# Reading nanobody swaps against a DUF3887 protein

A phenylalanine on a strand, with hydrophobic helix residues nearby, marks this site on the target, a DUF3887 domain-containing protein from Halalkalibacter.

Target sequence: MNMKKYVSVFAAGLIALMLASCGNEEGDAGNTEGVEEKERIAETFIQQLADGNYNEAREQFDETMREAISETELAQTWEEIELQLGAFIEYEYQSTEVEDGFTIVLLEGLFEGQDVILSVSINENDEISGFYIH

Starting nanobody: QVQLQESGGGLVQPGGSLRLSCAASGSGLVIIAMGWYRQAPGKQRELVAAINKNGKTDYADSVKGRFTISRDNAKNTVYLQMNSLKPEDTAVYYCTAQTFPREDPYWGQGTQVTVSS

Predicted starting complex, target first:
Amino acid sequence: MNMKKYVSVFAAGLIALMLASCGNEEGDAGNTEGVEEKERIAETFIQQLADGNYNEAREQFDETMREAISETELAQTWEEIELQLGAFIEYEYQSTEVEDGFTIVLLEGLFEGQDVILSVSINENDEISGFYIH
Amino acid sequence: QVQLQESGGGLVQPGGSLRLSCAASGSGLVIIAMGWYRQAPGKQRELVAAINKNGKTDYADSVKGRFTISRDNAKNTVYLQMNSLKPEDTAVYYCTAQTFPREDPYWGQGTQVTVSS
């Protein structure tokens, strides 16, 4: 659903509280050059979750994400995903988009019961700034 | 999956106070932020106040100094204390909750606040 205008579901207040690690855009020239590395970061993150390496996965978060999500909460989240969808089997790269200084990597997540889209957003400093399941 | 229950709205005279409450319930819940938006007739929905799980807050300029958001993490409940209410605060107030890893926030059904003499 599109909130008309810019009262989006990411309205600045909520997004600012979760994503307002101080985005220094001085590395903006690296958006295009760093895409392959960001894709690798996204894939590594999903594999770390699948392997139960939640501390290592969380270390890839930007400051805002680390403050928002503890290691325990990340583990609980992944375990709940597998409870609902079945055990994770593998991922398959789907696409990458670059928008507003973020690289959004889409992976197809293959689970025993159903396939989903895993979206990993990565900032200009190679830190994960968002993780979503569609 | 997640339900937001708002309470505390009503009719109040200018200069009065109201306290809104919003409780989130559901399974598998990792709430990273909660907040309040409002929408007056004919106007766009606007942020009023938000608070993340670490206590960091954000307020619309129009309510700073008059409204205070707070939360009880153990109860997944957020409160909005509204003091010095003005007729322009009249609106439907919506609770919202951002959960991980869901992109879209959850929205409550809204509670009416009417400030009228």

Every structure and binding effect here is a prediction model's presumably sensible guess, and none is measured.

Initially, the binder's CDR3 loop meets the target's F131 and neighbouring helices, while CDR1 and CDR2 reach the target's E73. Each step makes one or more swaps in the parent, the best design so far.

## Step 1: I51W+P101K

Problem: Binder I51 in CDR2 has no steady partner, while P101 in CDR3 rests on target T77, F131 and I133. What do tryptophan and lysine do?

Solution: The pair is predicted to destabilize the complex greatly and is dropped. No reliable pose emerges. Charge may suit this largely hydrophobic patch poorly, or tryptophan may crowd the nanobody itself.

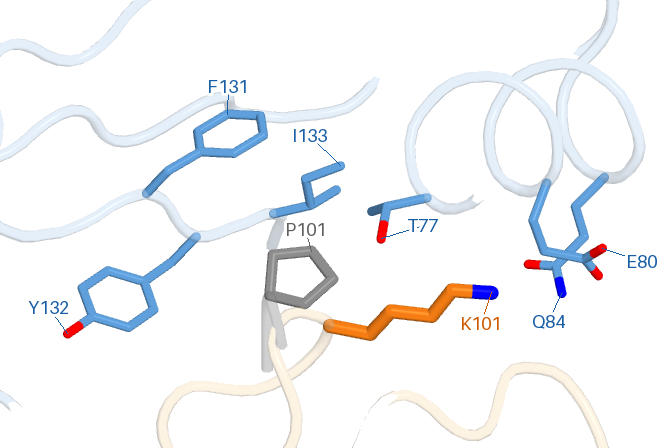
P101K, overlaid on the parent's pose near target T77, F131 and I133, with the old side chain gray, the new one orange and target residues blue. These views use one predicted model apiece and draw its polar contacts as dashes; the text goes by what most predictions agree on, which may be fewer bonds.

## Step 2: P101V

Problem: What if binder P101, lying against target T77, F131 and I133, becomes valine?

Solution: This swap is predicted to stabilize the complex and gives the new parent. V101 touches T77 and F131 and forms a backbone-to-backbone hydrogen bond with I133. Proline lacks an amide hydrogen, so valine probably helps by allowing pairing with the target strand. The pose shifts, bringing binder L29 against target E80 and binder V30 against target I69.

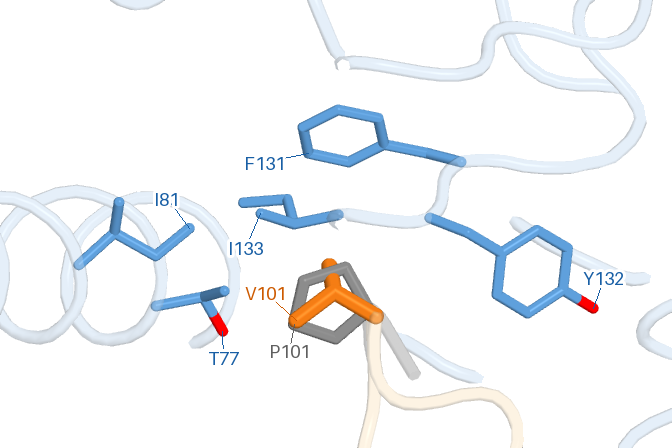
P101V beside target T77, F131 and I133.

## Step 3: G28D+V101T

Problem: The backbone of binder G28 in CDR1 hydrogen-bonds to target Q76, and binder V101 meets target T77, F131 and I133. How do polar replacements fare?

Solution: They are predicted to destabilize the complex, so the parent stays. T101 keeps the backbone bond but leaves T77, and D28 approaches target E80, which binder L29 no longer touches. Charge repulsion and poorer packing could both contribute.

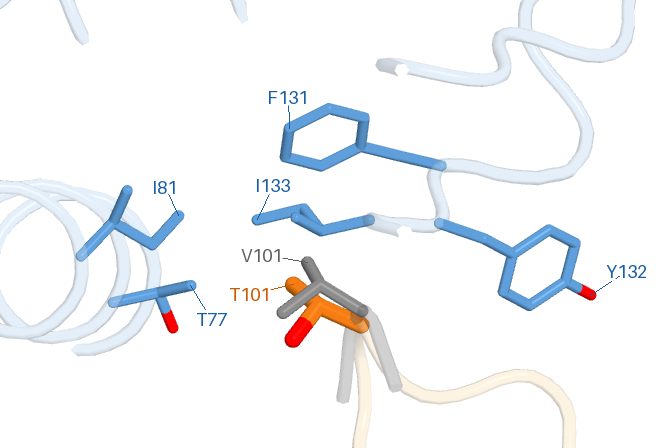
V101T with target T77, F131 and I133.

## Step 4: A33E+A50L

Problem: In the parent, neither A33 in CDR1 nor A50 in CDR2 consistently touches the target. What follows from enlarging both?

Solution: Predicted stability is about unchanged, and neither swap is kept. E33 grazes target V7, L50 finds no partner, and the shifted pose gives binder D104 a salt bridge to target K4. An exposed bridge may add little because water competes for the charges.

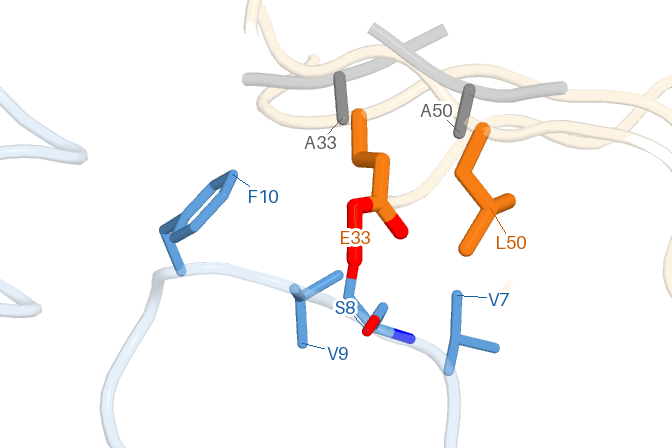
A33E+A50L near target V7, S8, V9 and F10.

## Step 5: N52S

Problem: Binder N52 in CDR2 sits against target A11 and hydrogen-bonds to its backbone. What does the shorter serine change?

Solution: The complex is predicted to be about as stable as before, and the parent stands. The pose moves and S52 has no lasting contact, suggesting that the A11 interaction contributes little.

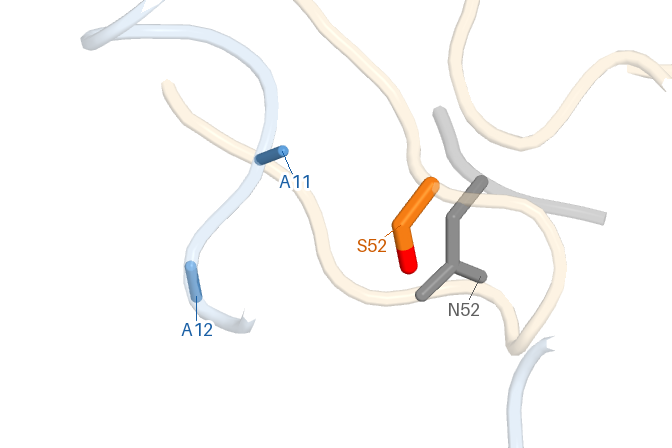
N52S beside target A11 and A12.

## Step 6: G28A+F100A

Problem: Binder G28 bonds through its backbone to target Q76, while F100 in CDR3 nestles among target M65, I69, L74, T77 and F131. What if both become alanine?

Solution: Severe destabilization is predicted, and the variant, which cannot be placed reliably, is discarded. Removing the ring plausibly empties a hydrophobic pocket, though losing glycine's flexibility may also matter.

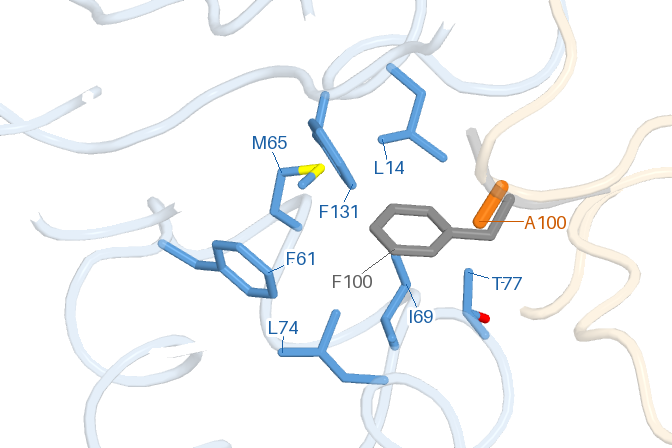
F100A among target M65, I69, L74, T77 and F131.

## Step 7: V30I

Problem: Binder V30 in CDR1 leans on target I69 and E73. Does one more carbon matter?

Solution: The swap is predicted to leave stability much the same, so valine stays. I30 touches the same residues, and its extra carbon probably buries little additional surface.

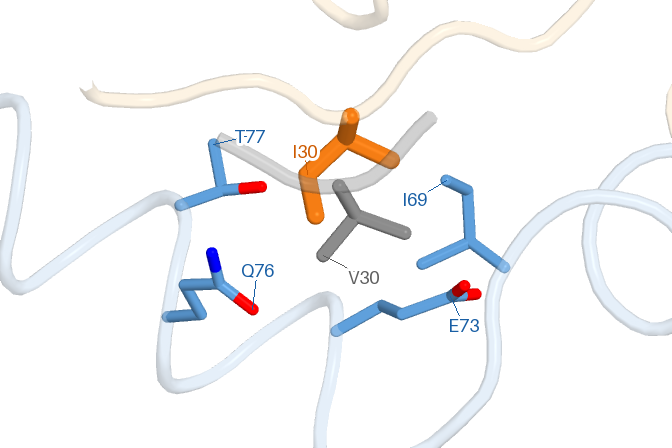
V30I next to target I69 and E73.

## Step 8: K53R+F100Y

Problem: Binder K53 in CDR2 touches target A68, bonds to its backbone and forms a salt bridge with target E73. Binder F100 occupies the pocket between target M65 and F131. How do their chemical relatives compare?

Solution: Together they are predicted to destabilize the complex sharply, and both are dropped. No dependable pose shows why. Arginine may not reproduce lysine's geometry, or tyrosine's hydroxyl may not fit the pocket.

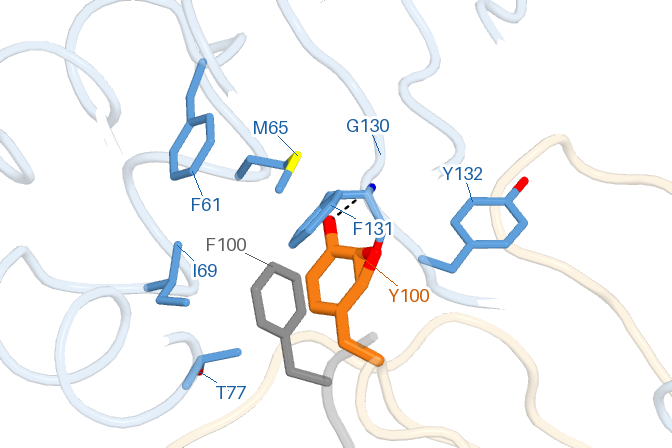
F100Y amid target F61, M65, I69 and F131.

## Step 9: V30I+F100Y

Problem: Binder V30 contacts target I69 and E73, and binder F100 fills the adjoining pocket. What happens when tyrosine comes with isoleucine, leaving binder K53 intact?

Solution: A large destabilization is predicted, with no trustworthy pose, and the parent remains. V30I alone is neutral, which points to F100Y. Its hydroxyl probably clashes or is buried without a partner.

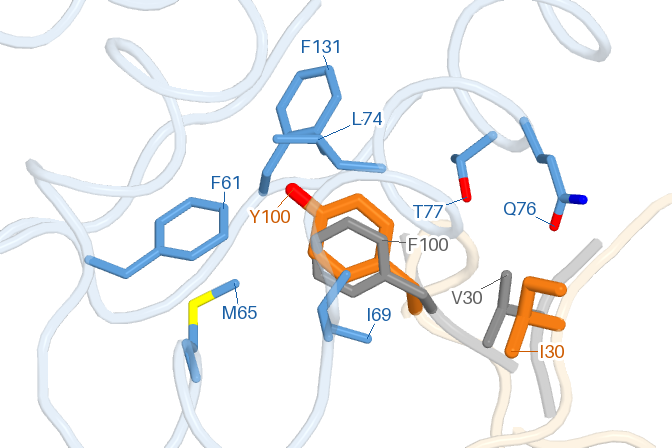
V30I+F100Y with target M65, I69, L74 and F131.

## Step 10: A33S+F100H

Problem: Binder A33 lacks a regular contact, whereas binder F100 touches target M65, I69, L74, T77 and F131. What do serine and histidine bring?

Solution: These swaps are predicted to destabilize the complex heavily and are left behind. The pose is uncertain. Histidine's smaller, polar ring likely suits the pocket poorly, although A33S is not tested alone.

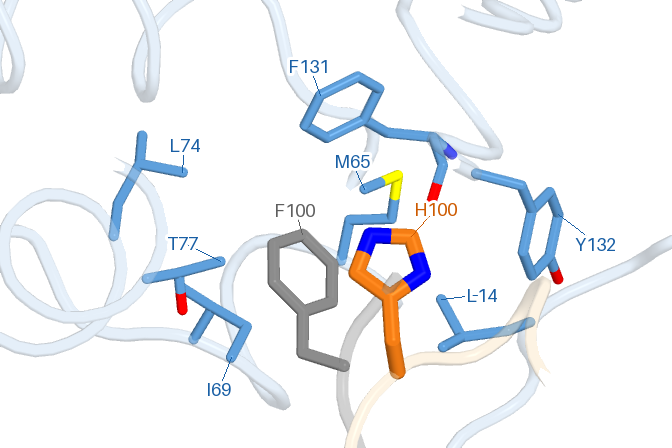
F100H, overlaid on the parent's pose among target M65, I69, L74 and F131.

## Step 11: D58W+V101M

Problem: Binder D58 in CDR2 has no steady partner. Binder V101 touches target T77 and F131 and pairs with the I133 backbone. What comes of larger hydrophobic residues?

Solution: The prediction is a strongly destabilized complex, so the parent is retained. W58 reaches target A11, M101 spreads over target T77, I81, F131 and I133, and binder E103 meets target Y132. However, the shifted pose lacks the backbone bond, a loss that may outweigh the added packing. Either swap could be responsible.

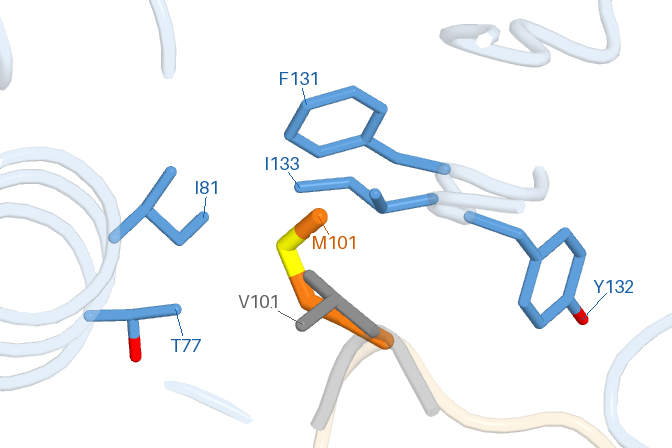
V101M against target T77, I81, F131 and I133.

## Step 12: G28S+N52S

Problem: Binder G28 hydrogen-bonds to target Q76, and binder N52 to target A11. What does serine do at both positions?

Solution: Little change in stability is predicted, and the swaps are not carried forward. After a shift, S28 bonds to target E80, S52 touches target F10, and binder E103 meets target H134. The design seems to trade contacts of similar worth.

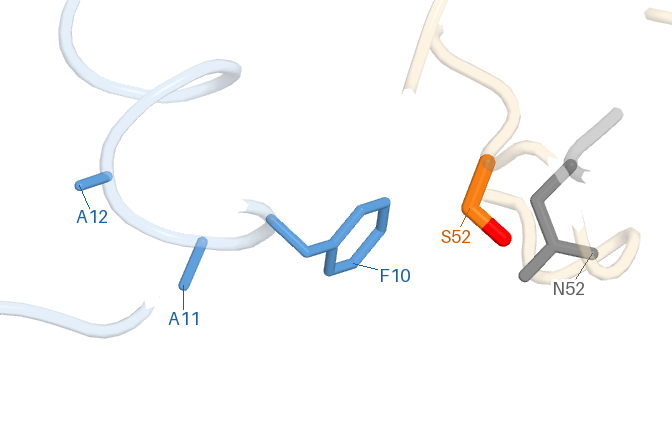
N52S near target F10, A11 and A12.

## Step 13: M34R+D104G

Problem: Binder M34 in CDR1 makes no consistent target contact, and D104 in CDR3 hydrogen-bonds to target Y6. How do arginine and glycine fare?

Solution: The combination is predicted to destabilize the complex greatly and is set aside. R34 only brushes target L14, G104 has no partner, and binder V101 slips off target T77. Position 34 usually faces a nanobody's core, so a charge there may disturb the fold, while glycine may loosen CDR3.

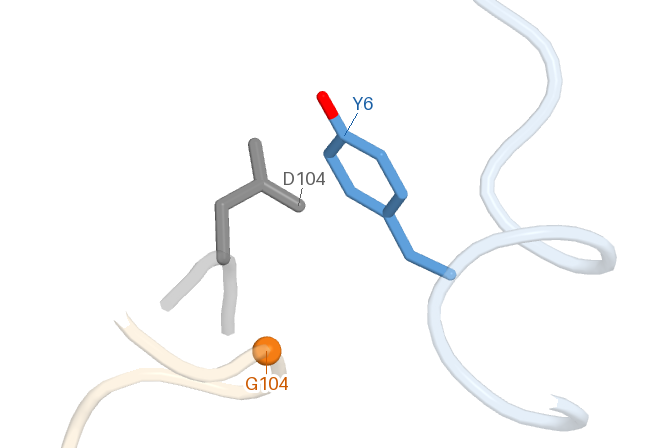
D104G beside target Y6.

## Step 14: L29F+R102L

Problem: Binder L29 in CDR1 rests on target E80, and R102 in CDR3 skims target Y132. What do phenylalanine and leucine change?

Solution: They are predicted to stabilize the complex, and both enter the parent. F29 lies across target E80, I81, Q84 and I133, and L102 also meets I133. As the pose adjusts, binder F100 trades target F131 for F61. Covering the hydrophobic surface between helix and strand probably helps, though the swaps' shares cannot be separated.

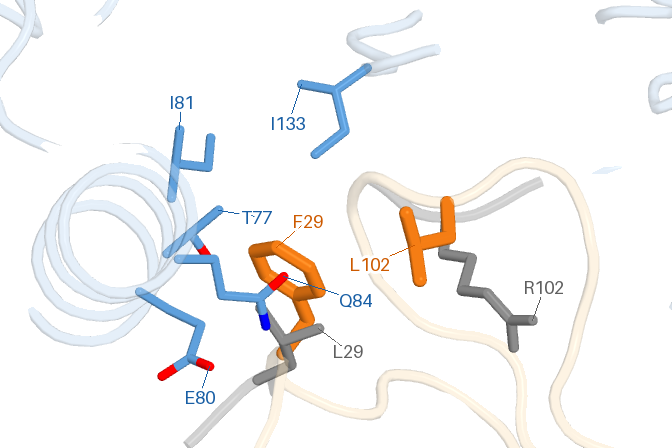
L29F+R102L with target E80, I81, Q84 and I133.

## Step 15: V30T+N54L

Problem: Binder V30 contacts target I69 and E73, while N54 in CDR2 hardly reaches target E67. What if the first turns polar and the second hydrophobic?

Solution: Stabilization of the complex is predicted, making this the new parent. L54 settles on target E67 and A68, while T30 only grazes target I69, E73 and T77. In the shifted pose, binder F29 gains T77 and binder F100 returns from target F61 to F131. Leucine's packing is a plausible cause, but neither swap is isolated.

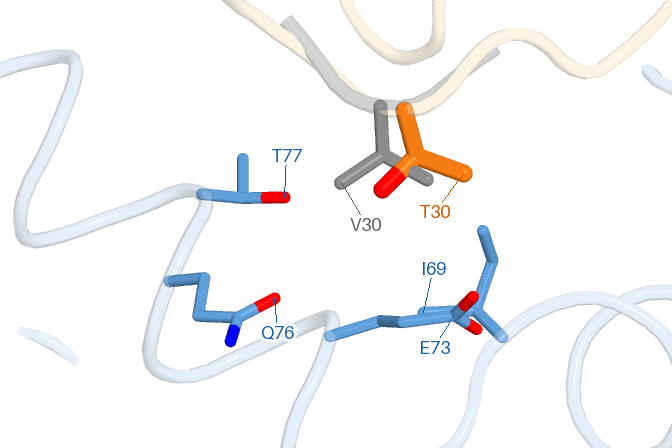
V30T near target I69, E73 and T77.

## Step 16: G28W+K53V

Problem: Binder G28 now just brushes target E80, and binder K53 bonds to the target's A68 backbone and pairs with its E73. What follows from tryptophan and valine?

Solution: The pair is predicted to destabilize the complex severely and is dropped. W28 lies on target E80 and Q84, and V53 touches A68 without lysine's polar bonds. The pose shifts, and binder F29, L54 and V101 lose packing against target Q84, A68 and I133, respectively. Both the missing salt bridge and crowding by tryptophan may contribute.

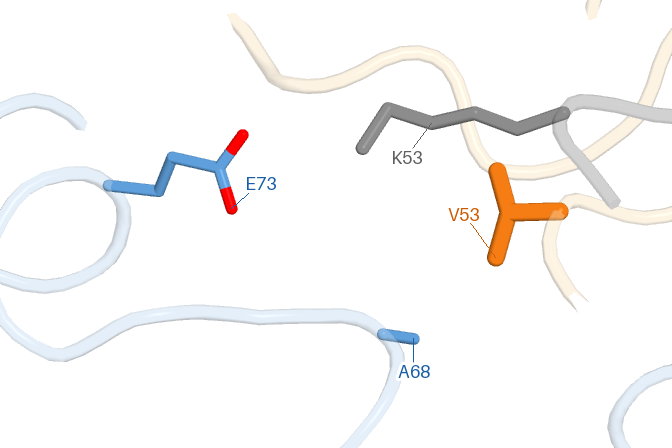
K53V beside target A68 and E73.

## What this target wants from a binder

The best design comes from step 15 and carries L29F+V30T+N54L+P101V+R102L. Relative to the start, these swaps are predicted to stabilize the complex greatly.

Final nanobody: QVQLQESGGGLVQPGGSLRLSCAASGSGFTIIAMGWYRQAPGKQRELVAAINKLGKTDYADSVKGRFTISRDNAKNTVYLQMNSLKPEDTAVYYCTAQTFVLEDPYWGQGTQVTVSS

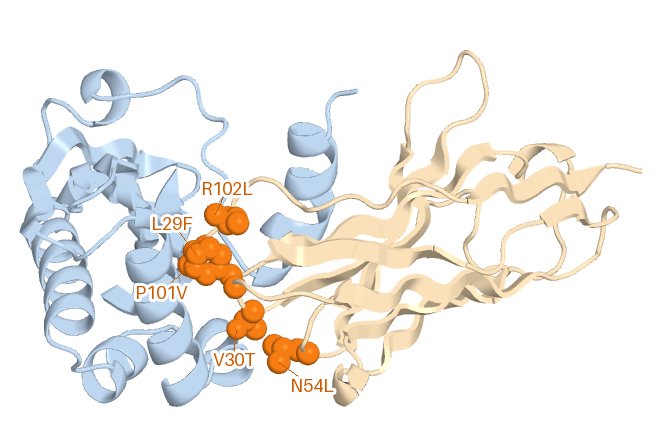
The whole final complex, with the target pale blue, the binder pale orange and side chains that differ from the start as orange spheres.

The predictions favor a hydrophobic stretch of CDR3. Binder F100 fills the pocket formed by target M65, I69, T77 and F131. The compact V101 pairs its backbone with target I133, and L102 rests against the same residue. On either side, the favored design places aromatic F29 along the target helix from T77 to Q84, positive K53 by target E73, and nonpolar L54 on target E67 and A68. Binder positions 30 and 52 appear tolerant of modest swaps.

The predictions argue against shrinking F100 or making it polar, and against polar or long side chains at binder position 101. They also disfavor acidic or bulky residues at 28, charge at 34, and replacing K53. These warnings come from paired swaps, with the one against F100Y best supported. Extra contacts alone do not ensure a gain in predicted stability, so the favored route is to add packing while keeping the pocket filled and the strand bond and salt bridge intact.